Student: A methionine lies on a helix in the binding site of this target, a nucleoid-associated protein of the YbaB/EbfC family. How does the 73-residue minibinder meet it?

Target: MLIAALLRHPAPPLTRSTKIFDKLKQLYELRKQANEIKKTLESEVLEVESEGIRVRVSADQKIRELEIPDNVDPRKLKDVINKALDEAQKVAAKKMQGMMGDMSSLQNLFK

Starting binder: SDEEIKAQLRQFIRPLGEGVGLTQAETERLIREAPTPKEQVQLILRLFDRLVAMSDAELAGFEKQIVDEIEAQ

Co-folded model of the target and the binder:
């Protein structure tokens, strides 16, 4: 495992070995950060309600609960669902914007 | 503003594209196909899904490829 090799050589290796190690570290950190952001978005749930239609959606744009009254107009249902998804997108964008600092080290490595 | 948000989202998309194995040209094409902040958030969520779903075998494949490059020096 490459981590054991890192423990034997704490000073960075020269040339291509250092570049390849940095690449593996970038991929590992990117995967970790992506998973943390995804979990945060999954936990952010919002609710939109209009005329008896209730939609709960998480910021990763998944509908978690849907309550529909009898004899609902399908066009109204569509409008309420789309509004809920639009609000979820706004929450997601805000959360991603606030987490950009946490990913700054990864962006620096990709420069 | 919407333009500031889009600029920040694009900086987020580019490392994710590289992480899932896209070329820079492929990543820029995806950005052009997602011109609104809503579409760019959706793109990021799709890239997150691919990155998180990357299997241990796929990651080991990248590691082997990199080790092979070292040994070819």
């Amino acid at each position: 495992m490459l981590i054991a090799a890192l423990l034997r050589h704490p000073a960075p290796p020269l040339t291509r070995s250092t570049k390849i190690f940095d690449k593996l570290k970038q991929l590992y950190e990117l995967r970790k950060q992506a998973n943390e952001i995804k979990k945060t978005l999954e936990s952010e749930v919002l609710e939109v309600e209009s005329e008896g239609i209730r939609v709960r959606v998480s910021a990763d744009q998944k509908i978690r609960e849907l309550e529909i009254p009898d004899n609902v107009d399908p066009r109204k249902l569509k409008d309420v669902i789309n509004k809920a998804l639009d609000e979820a997108q706004k929450v997601a964008a805000k959360k991603m914007q606030g987490m950009m600092g946490d990913m700054s080290s990864l962006q620096n490595l990709f420069k | 503003s919407d333009e500031e948000i889009k600029a920040q989202l694009r900086q987020f998309i580019r490392p994710l594209g590289e992480g899932v194995g896209l070329t820079q040209a492929e990543t820029e094409r995806l950005i052009r196909e997602a011109p609104t902040p809503k579409e760019q958030v959706q793109l990021i969520l799709r890239l997150f899904d691919r990155l998180v779903a990357m299997s241990d075998a796929e990651l080991a494949g990248f590691e082997k490829q990199i080790v092979d490059e070292i040994e070819a020096q």

Tutor: That is target Met96, contacted by binder Phe12 in helix 1 and Ile44 in helix 3. Binder helix 4 lies along target Ile20 and Leu24. All structures and outcomes here come from computation, with nothing measured by experiment.

Student: What does F12M+L45R do?

Tutor: It makes the design less likely to bind, by the model. Binder Phe12 originally rests against target Met96, Met100 and Met103, and Leu45 in helix 3 against target Asp60. The variant cannot be placed reliably, so its contacts are unknown, and neither substitution can be blamed alone. The start remains the current lead.

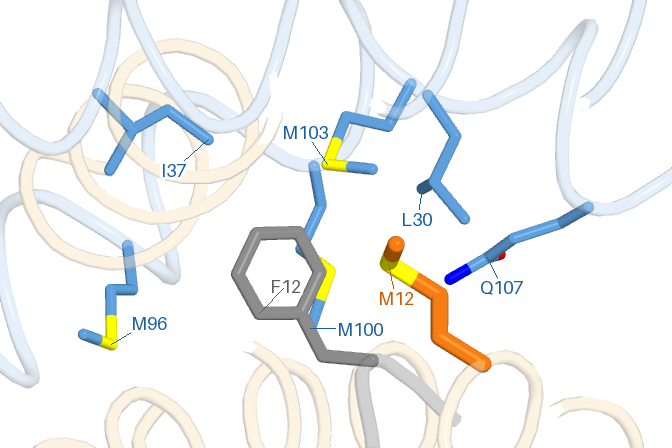
F12M, overlaid on the earlier pose, with the old side chain gray, the new one orange, and target residues including Met96, Met100 and Met103 blue. Throughout, dashed lines are the polar contacts of just the one model drawn; the text counts only contacts that most of the models share.

Student: And E63A, in helix 4?

Tutor: The model finds this variant far more likely to bind. Binder Glu63 touched target Leu2 and Leu24, whereas alanine sits against target Lys23 and Leu24. The pose shifts, bringing binder Asp56, Leu59 and Ala60 onto target Tyr28, Arg31 and Leu24 respectively, while binder Ile66 leaves target Ile20. A small side chain probably lets the helices settle together. This becomes the current lead.

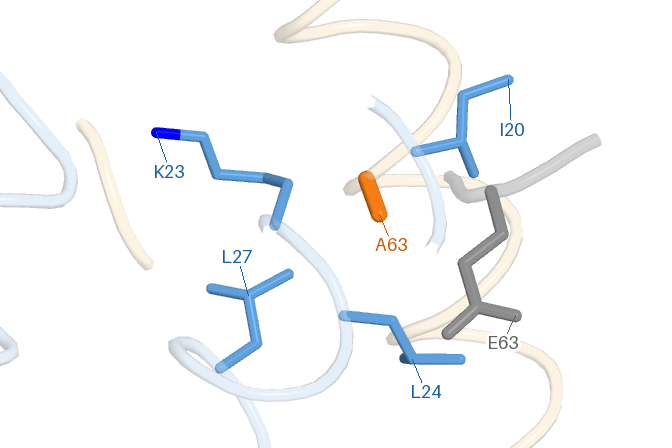
E63A, with the old binder overlaid on the new pose, beside target Ile20, Lys23, Leu24 and Leu27.

Student: How does D68G compare with that?

Tutor: It is about as likely to bind, by the model. Glycine gives up the salt bridge from binder Asp68, in helix 4, to target Arg16. Binder Glu71 pairs with that arginine instead, which may compensate. The current lead keeps Asp68.

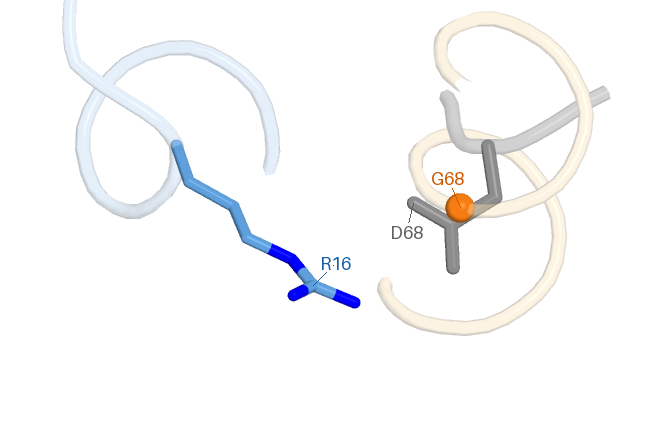
D68G next to target Arg16.

Student: What about L9I+A63I?

Tutor: Binding is predicted to be far less likely, and both are dropped. In helix 1, binder residue 9 only grazes target Met100 before and after. Binder Ile63 adds target Ile20 and Leu27 to alanine's contacts, but its branched bulk may wedge the helices apart. The pair does not isolate that effect, though it shows that more contacts need not mean a better fit.

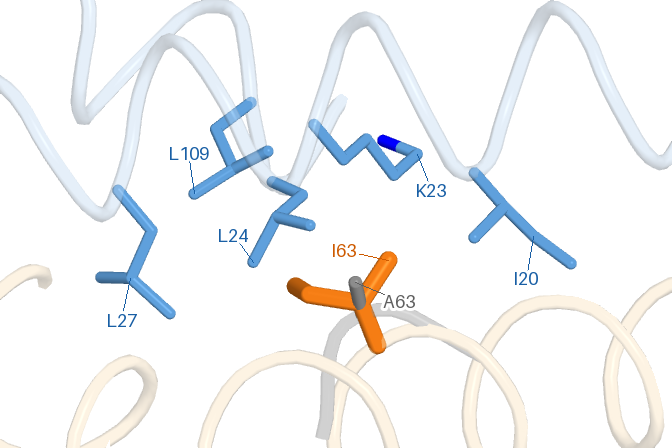
A63I among target Ile20, Lys23, Leu24 and Leu27.

Student: And A63L alone?

Tutor: That is also far less likely to bind, by the model. Where alanine fitted against target Lys23 and Leu24, leucine yields no dependable arrangement of the complex. Since both charged glutamate and nonpolar leucine fare much worse than alanine, size is the likely constraint. Binder Ala63 stays.

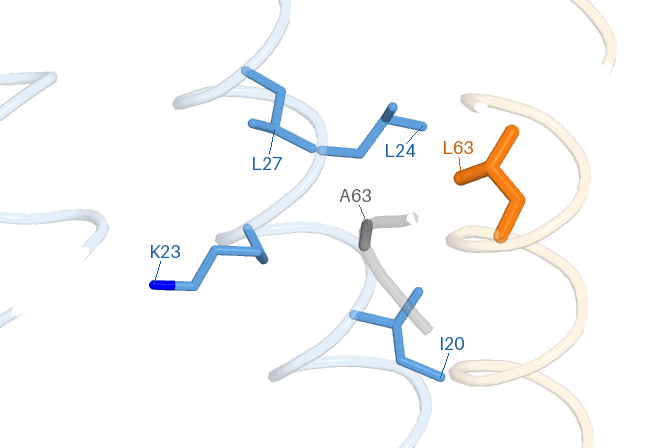
A63L, overlaid on the earlier pose, near target Ile20, Lys23, Leu24 and Leu27.

Student: What happens with Q8P+L51D?

Tutor: The modelled likelihood of binding falls steeply, so neither is kept. In the current lead, Gln8 hydrogen-bonds to target Gln97, and Leu51 lies against target Leu30 and Arg31. The variant has no trustworthy placement. Proline could disrupt binder helix 1, and aspartate in helix 3 could put a charge against nonpolar surface, but their effects cannot be separated.

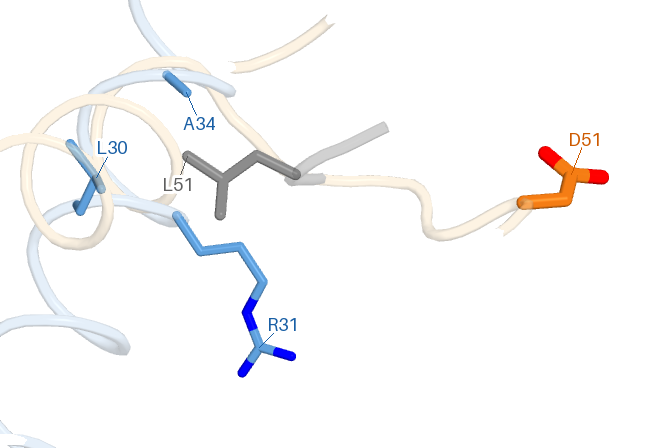
L51D, overlaid on the earlier pose, facing target Leu30, Arg31 and Ala34.

Student: How does L59I fare?

Tutor: By the model, it is neither more nor less likely to bind. Either isomer reaches from helix 4 to target Leu27, Tyr28 and Arg31, suggesting some tolerance of shape. Elsewhere, binder Ala60 loses target Leu24, and binder Lys64 comes near the similarly charged target Arg16. The current lead is unchanged.

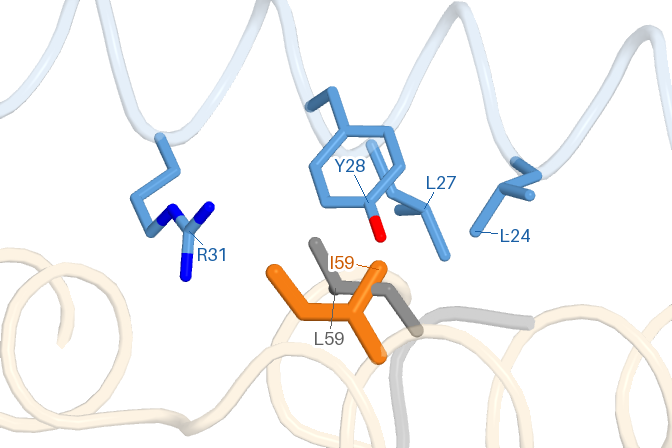
L59I against target Leu24, Leu27, Tyr28 and Arg31.

Student: What of F12M+K64E?

Tutor: This pair is more likely to bind, by the model, and becomes the current lead. Binder Lys64, in helix 4, touched target Ile20; glutamate keeps that contact and adds a salt bridge to target Arg16. Binder Phe12 met target Met100, Met103 and Leu106, while flexible Met12 meets target Met96, Met100 and Met103. The charge reversal plausibly helps, though neither substitution is isolated. F12M also appeared in the earlier loss with L45R, which casts suspicion on that arginine.

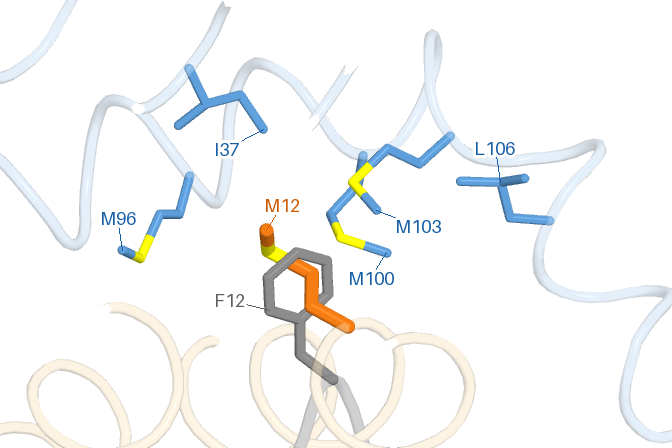
F12M among target Met96, Met100, Met103 and Leu106.

Student: And P15L+P37I?

Tutor: Predicted binding becomes more likely again, and both carry forward. Binder Pro15 touched target Phe110, while leucine also reaches target Leu30, Met103, Leu106 and Leu109. It may fill a nonpolar hollow and regularize helix 1. In helix 3, binder residue 37 stays peripheral, brushing target Gln89 and now Ala93. Binder Ile5 also gains target Gln97. The contacts point toward Leu15, without proving it responsible.

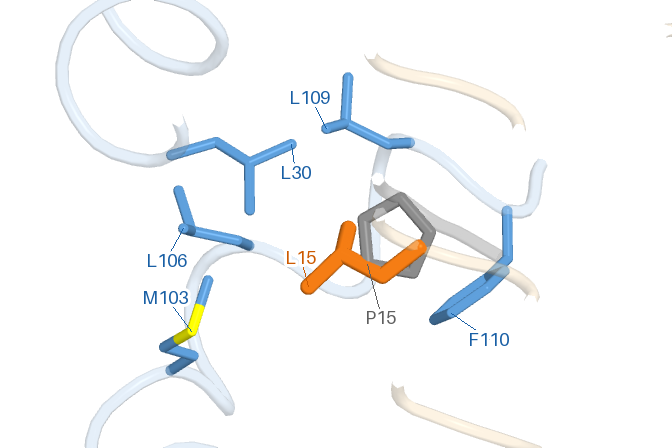
P15L with target Leu30, Met103, Leu106, Leu109 and Phe110.

Student: What does L45F do?

Tutor: It leaves the modelled chance of binding about level. Binder Leu45 contacts target Asp60 and Met96, and the larger ring extends to target Leu41 and Ala92 too, while binder Ile5 loses target Gln97. There seems to be room for a ring, but no net reward. Leu45 stays.

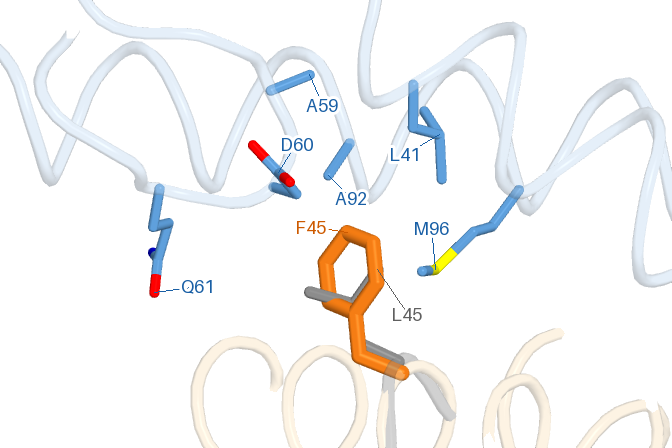
L45F near target Leu41, Asp60, Ala92 and Met96.

Student: How about A60I+E71G, both in helix 4?

Tutor: The model rates it about equally likely to bind, so the current lead stands. Binder residue 60 touches target Leu24 either way. Glycine removes the salt bridge between binder Glu71 and target Lys19, and binder Glu64 loses its bridge to target Arg16. Those charge pairs appear dispensable, perhaps because water competes for them.

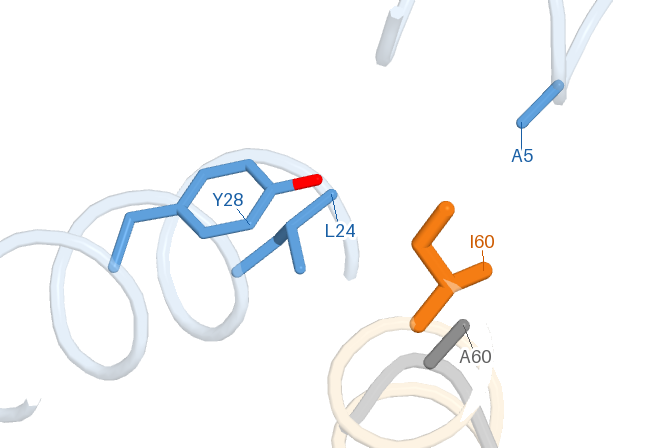
A60I beside target Ala5, Leu24 and Tyr28.

Student: And M12V+D68Y?

Tutor: Binding is about as likely as before in the prediction, and neither is adopted. Binder Met12 spans target Met96, Met99 and Met100, but the shorter valine reaches only Met100. Binder Tyr68 leans on target Arg16 without aspartate's salt bridge, and binder Glu64 loses its bridge too. In possible compensation, binder Glu71 pairs with that arginine and binder Ile66 meets target Phe110.

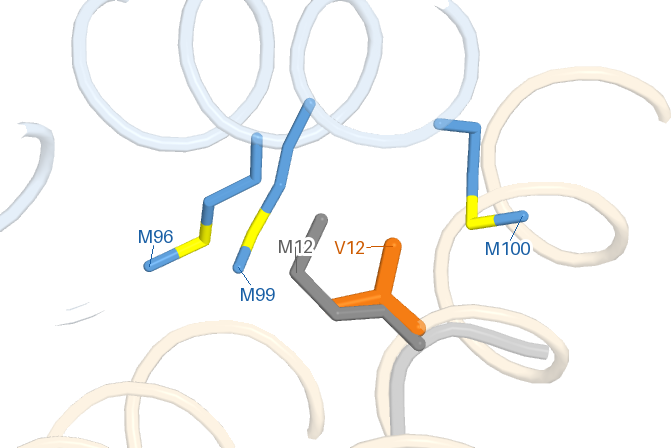
M12V facing target Met96, Met99 and Met100.

Student: What comes of F48L, in helix 3?

Tutor: A design more likely to bind, by the model, and it becomes the current lead. Both side chains contact target Ala34 and Ile37, but leucine trades target Met99 for Lys38. Binder Val52 gains that lysine as well, while binder Ile5 and Leu16 lose target Gln97 and Leu30 respectively. This substitution stands alone, so it earns the credit. The smaller side chain probably seats better against this target helix.

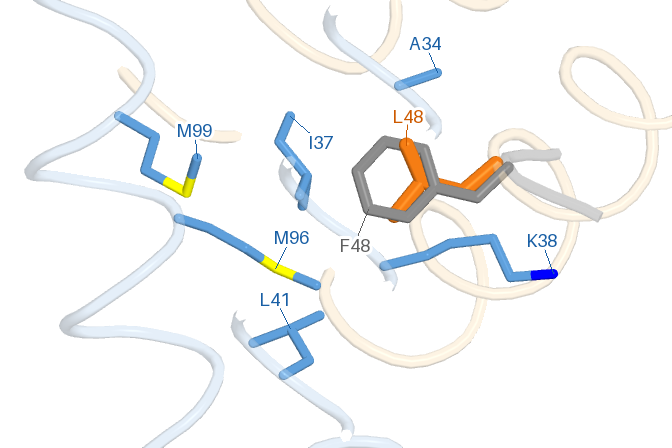
F48L among target Ala34, Ile37, Lys38 and Met99.

Student: What about E18A+F62S?

Tutor: The model judges it more likely to bind, and both join the current lead. Binder residue 18, in helix 1, keeps touching target Phe110 while shedding its charge. In helix 4, Ser62 only skims target Leu27, where phenylalanine made firm contact. Binder Gln8, Met12 and Leu16 gain target Met100, Ile37 and Leu30 respectively. Meanwhile binder Gln8 loses its hydrogen bond to target Gln97, and binder Leu15 loses target Leu30 and Phe110. Trimming may let helix 1 resettle, but these mixed changes give no clear explanation.

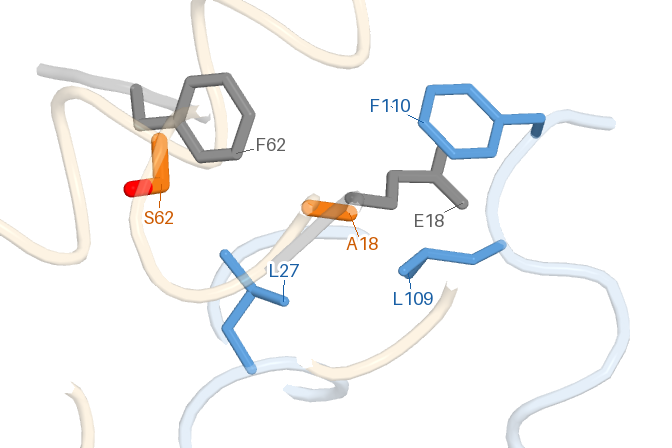
E18A+F62S with target Leu27, Leu109 and Phe110.

Student: And I37T+L48W?

Tutor: This variant is less likely to bind, by the model, and is set aside. Binder residue 37 stays marginal, near target Ala93. Binder Trp48 keeps target Ala34 and Ile37 but exchanges Lys38 for Leu41 and Met96. Among other shifts, binder Met12 loses target Ile37 and binder Leu51 loses target Ala34. Crowding by tryptophan would fit leucine's advantage over phenylalanine, although threonine may contribute.

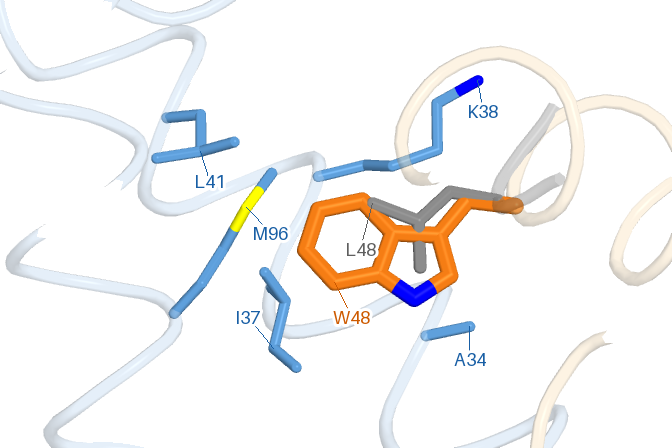
L48W against target Ala34, Ile37, Lys38, Leu41 and Met96.

Student: How does I5A+D56L turn out?

Tutor: The predicted likelihood of binding hardly moves. In helix 1, binder Ala5 contacts target Gln97, which isoleucine only brushed. In helix 4, binder Asp56 touched target Tyr28 and formed a salt bridge with Arg31, whereas leucine meets target Leu24. Binder Gln8 regains its hydrogen bond, so gains and losses may cancel. Neither substitution is kept.

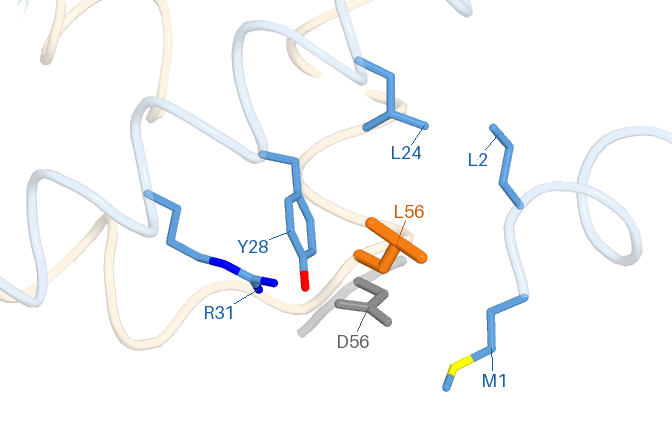
D56L near target Leu24, Tyr28 and Arg31.

Student: What does Q24S+A60L give?

Tutor: A variant roughly as likely to bind as the current lead, by the model, and it is not adopted. Serine in binder helix 2 loses glutamine's contact with target Phe110. Binder Ala60 rested on target Leu24, while leucine only skirts it and target Met1, Leu2, Ala5 and Ile20. As with isoleucine, position 60 seems to accept bulk without profiting from it.

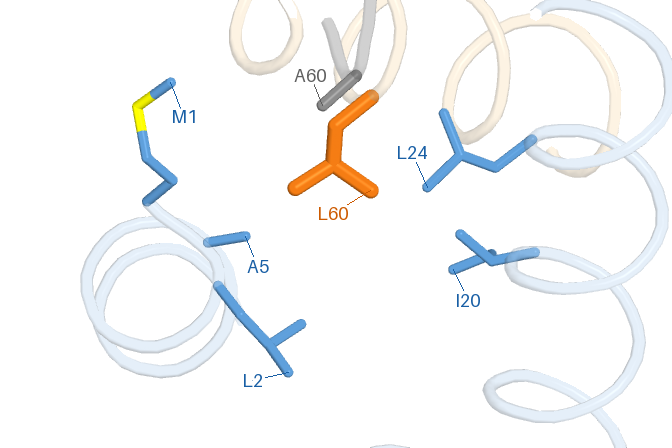
A60L beside target Met1, Leu2, Ala5, Ile20 and Leu24.

Student: Which design is best overall?

Tutor: The one carrying F12M+P15L+E18A+P37I+F48L+F62S+E63A+K64E. By the model, it is far more likely to bind than the start, and its interface is predicted with confidence.

Final binder: SDEEIKAQLRQMIRLLGAGVGLTQAETERLIREAPTIKEQVQLILRLLDRLVAMSDAELAGSAEQIVDEIEAQ

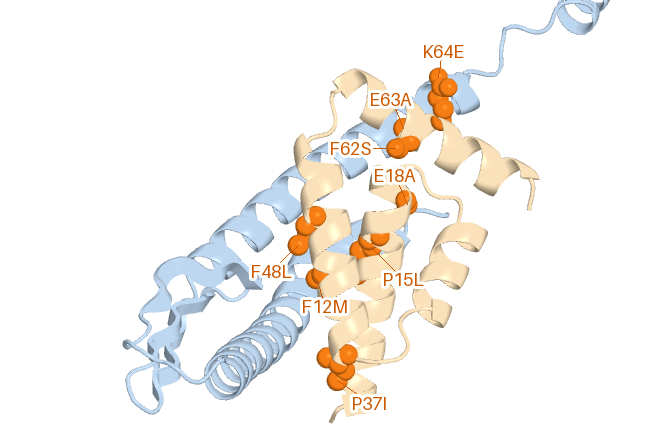
The final complex, with the target pale blue, the binder pale orange, and side chains that differ from the start as orange spheres.

Student: So what does this target want from a binder?

Tutor: The predictions favor a nonpolar face with carefully sized side chains. The clearest evidence is for alanine at binder position 63, against target Lys23 and Leu24, and leucine at 48, against target Ala34, Ile37 and Lys38. Binder Met12 and Leu15 suit the target's methionine-rich patch, and small residues appear at 18 and 62, though all of these arrived in pairs. Binder Val41, Ile44 and Leu45 surround target Met96, while binder Leu51, Val52 and Leu59 follow the target helix from Leu27 to Lys38.

Around that face, the best model places binder Asp49 by target Lys38, Asp56 by target Arg31, and Asp68 and Glu71 by target Arg16, although several salt bridges seem replaceable. The predictions argue against larger residues at binder position 63 and aromatic rings at 48 and, less certainly, against proline at 8, arginine at 45 and aspartate at 51. Extra nonpolar bulk at 45 or 60 brings no predicted gain.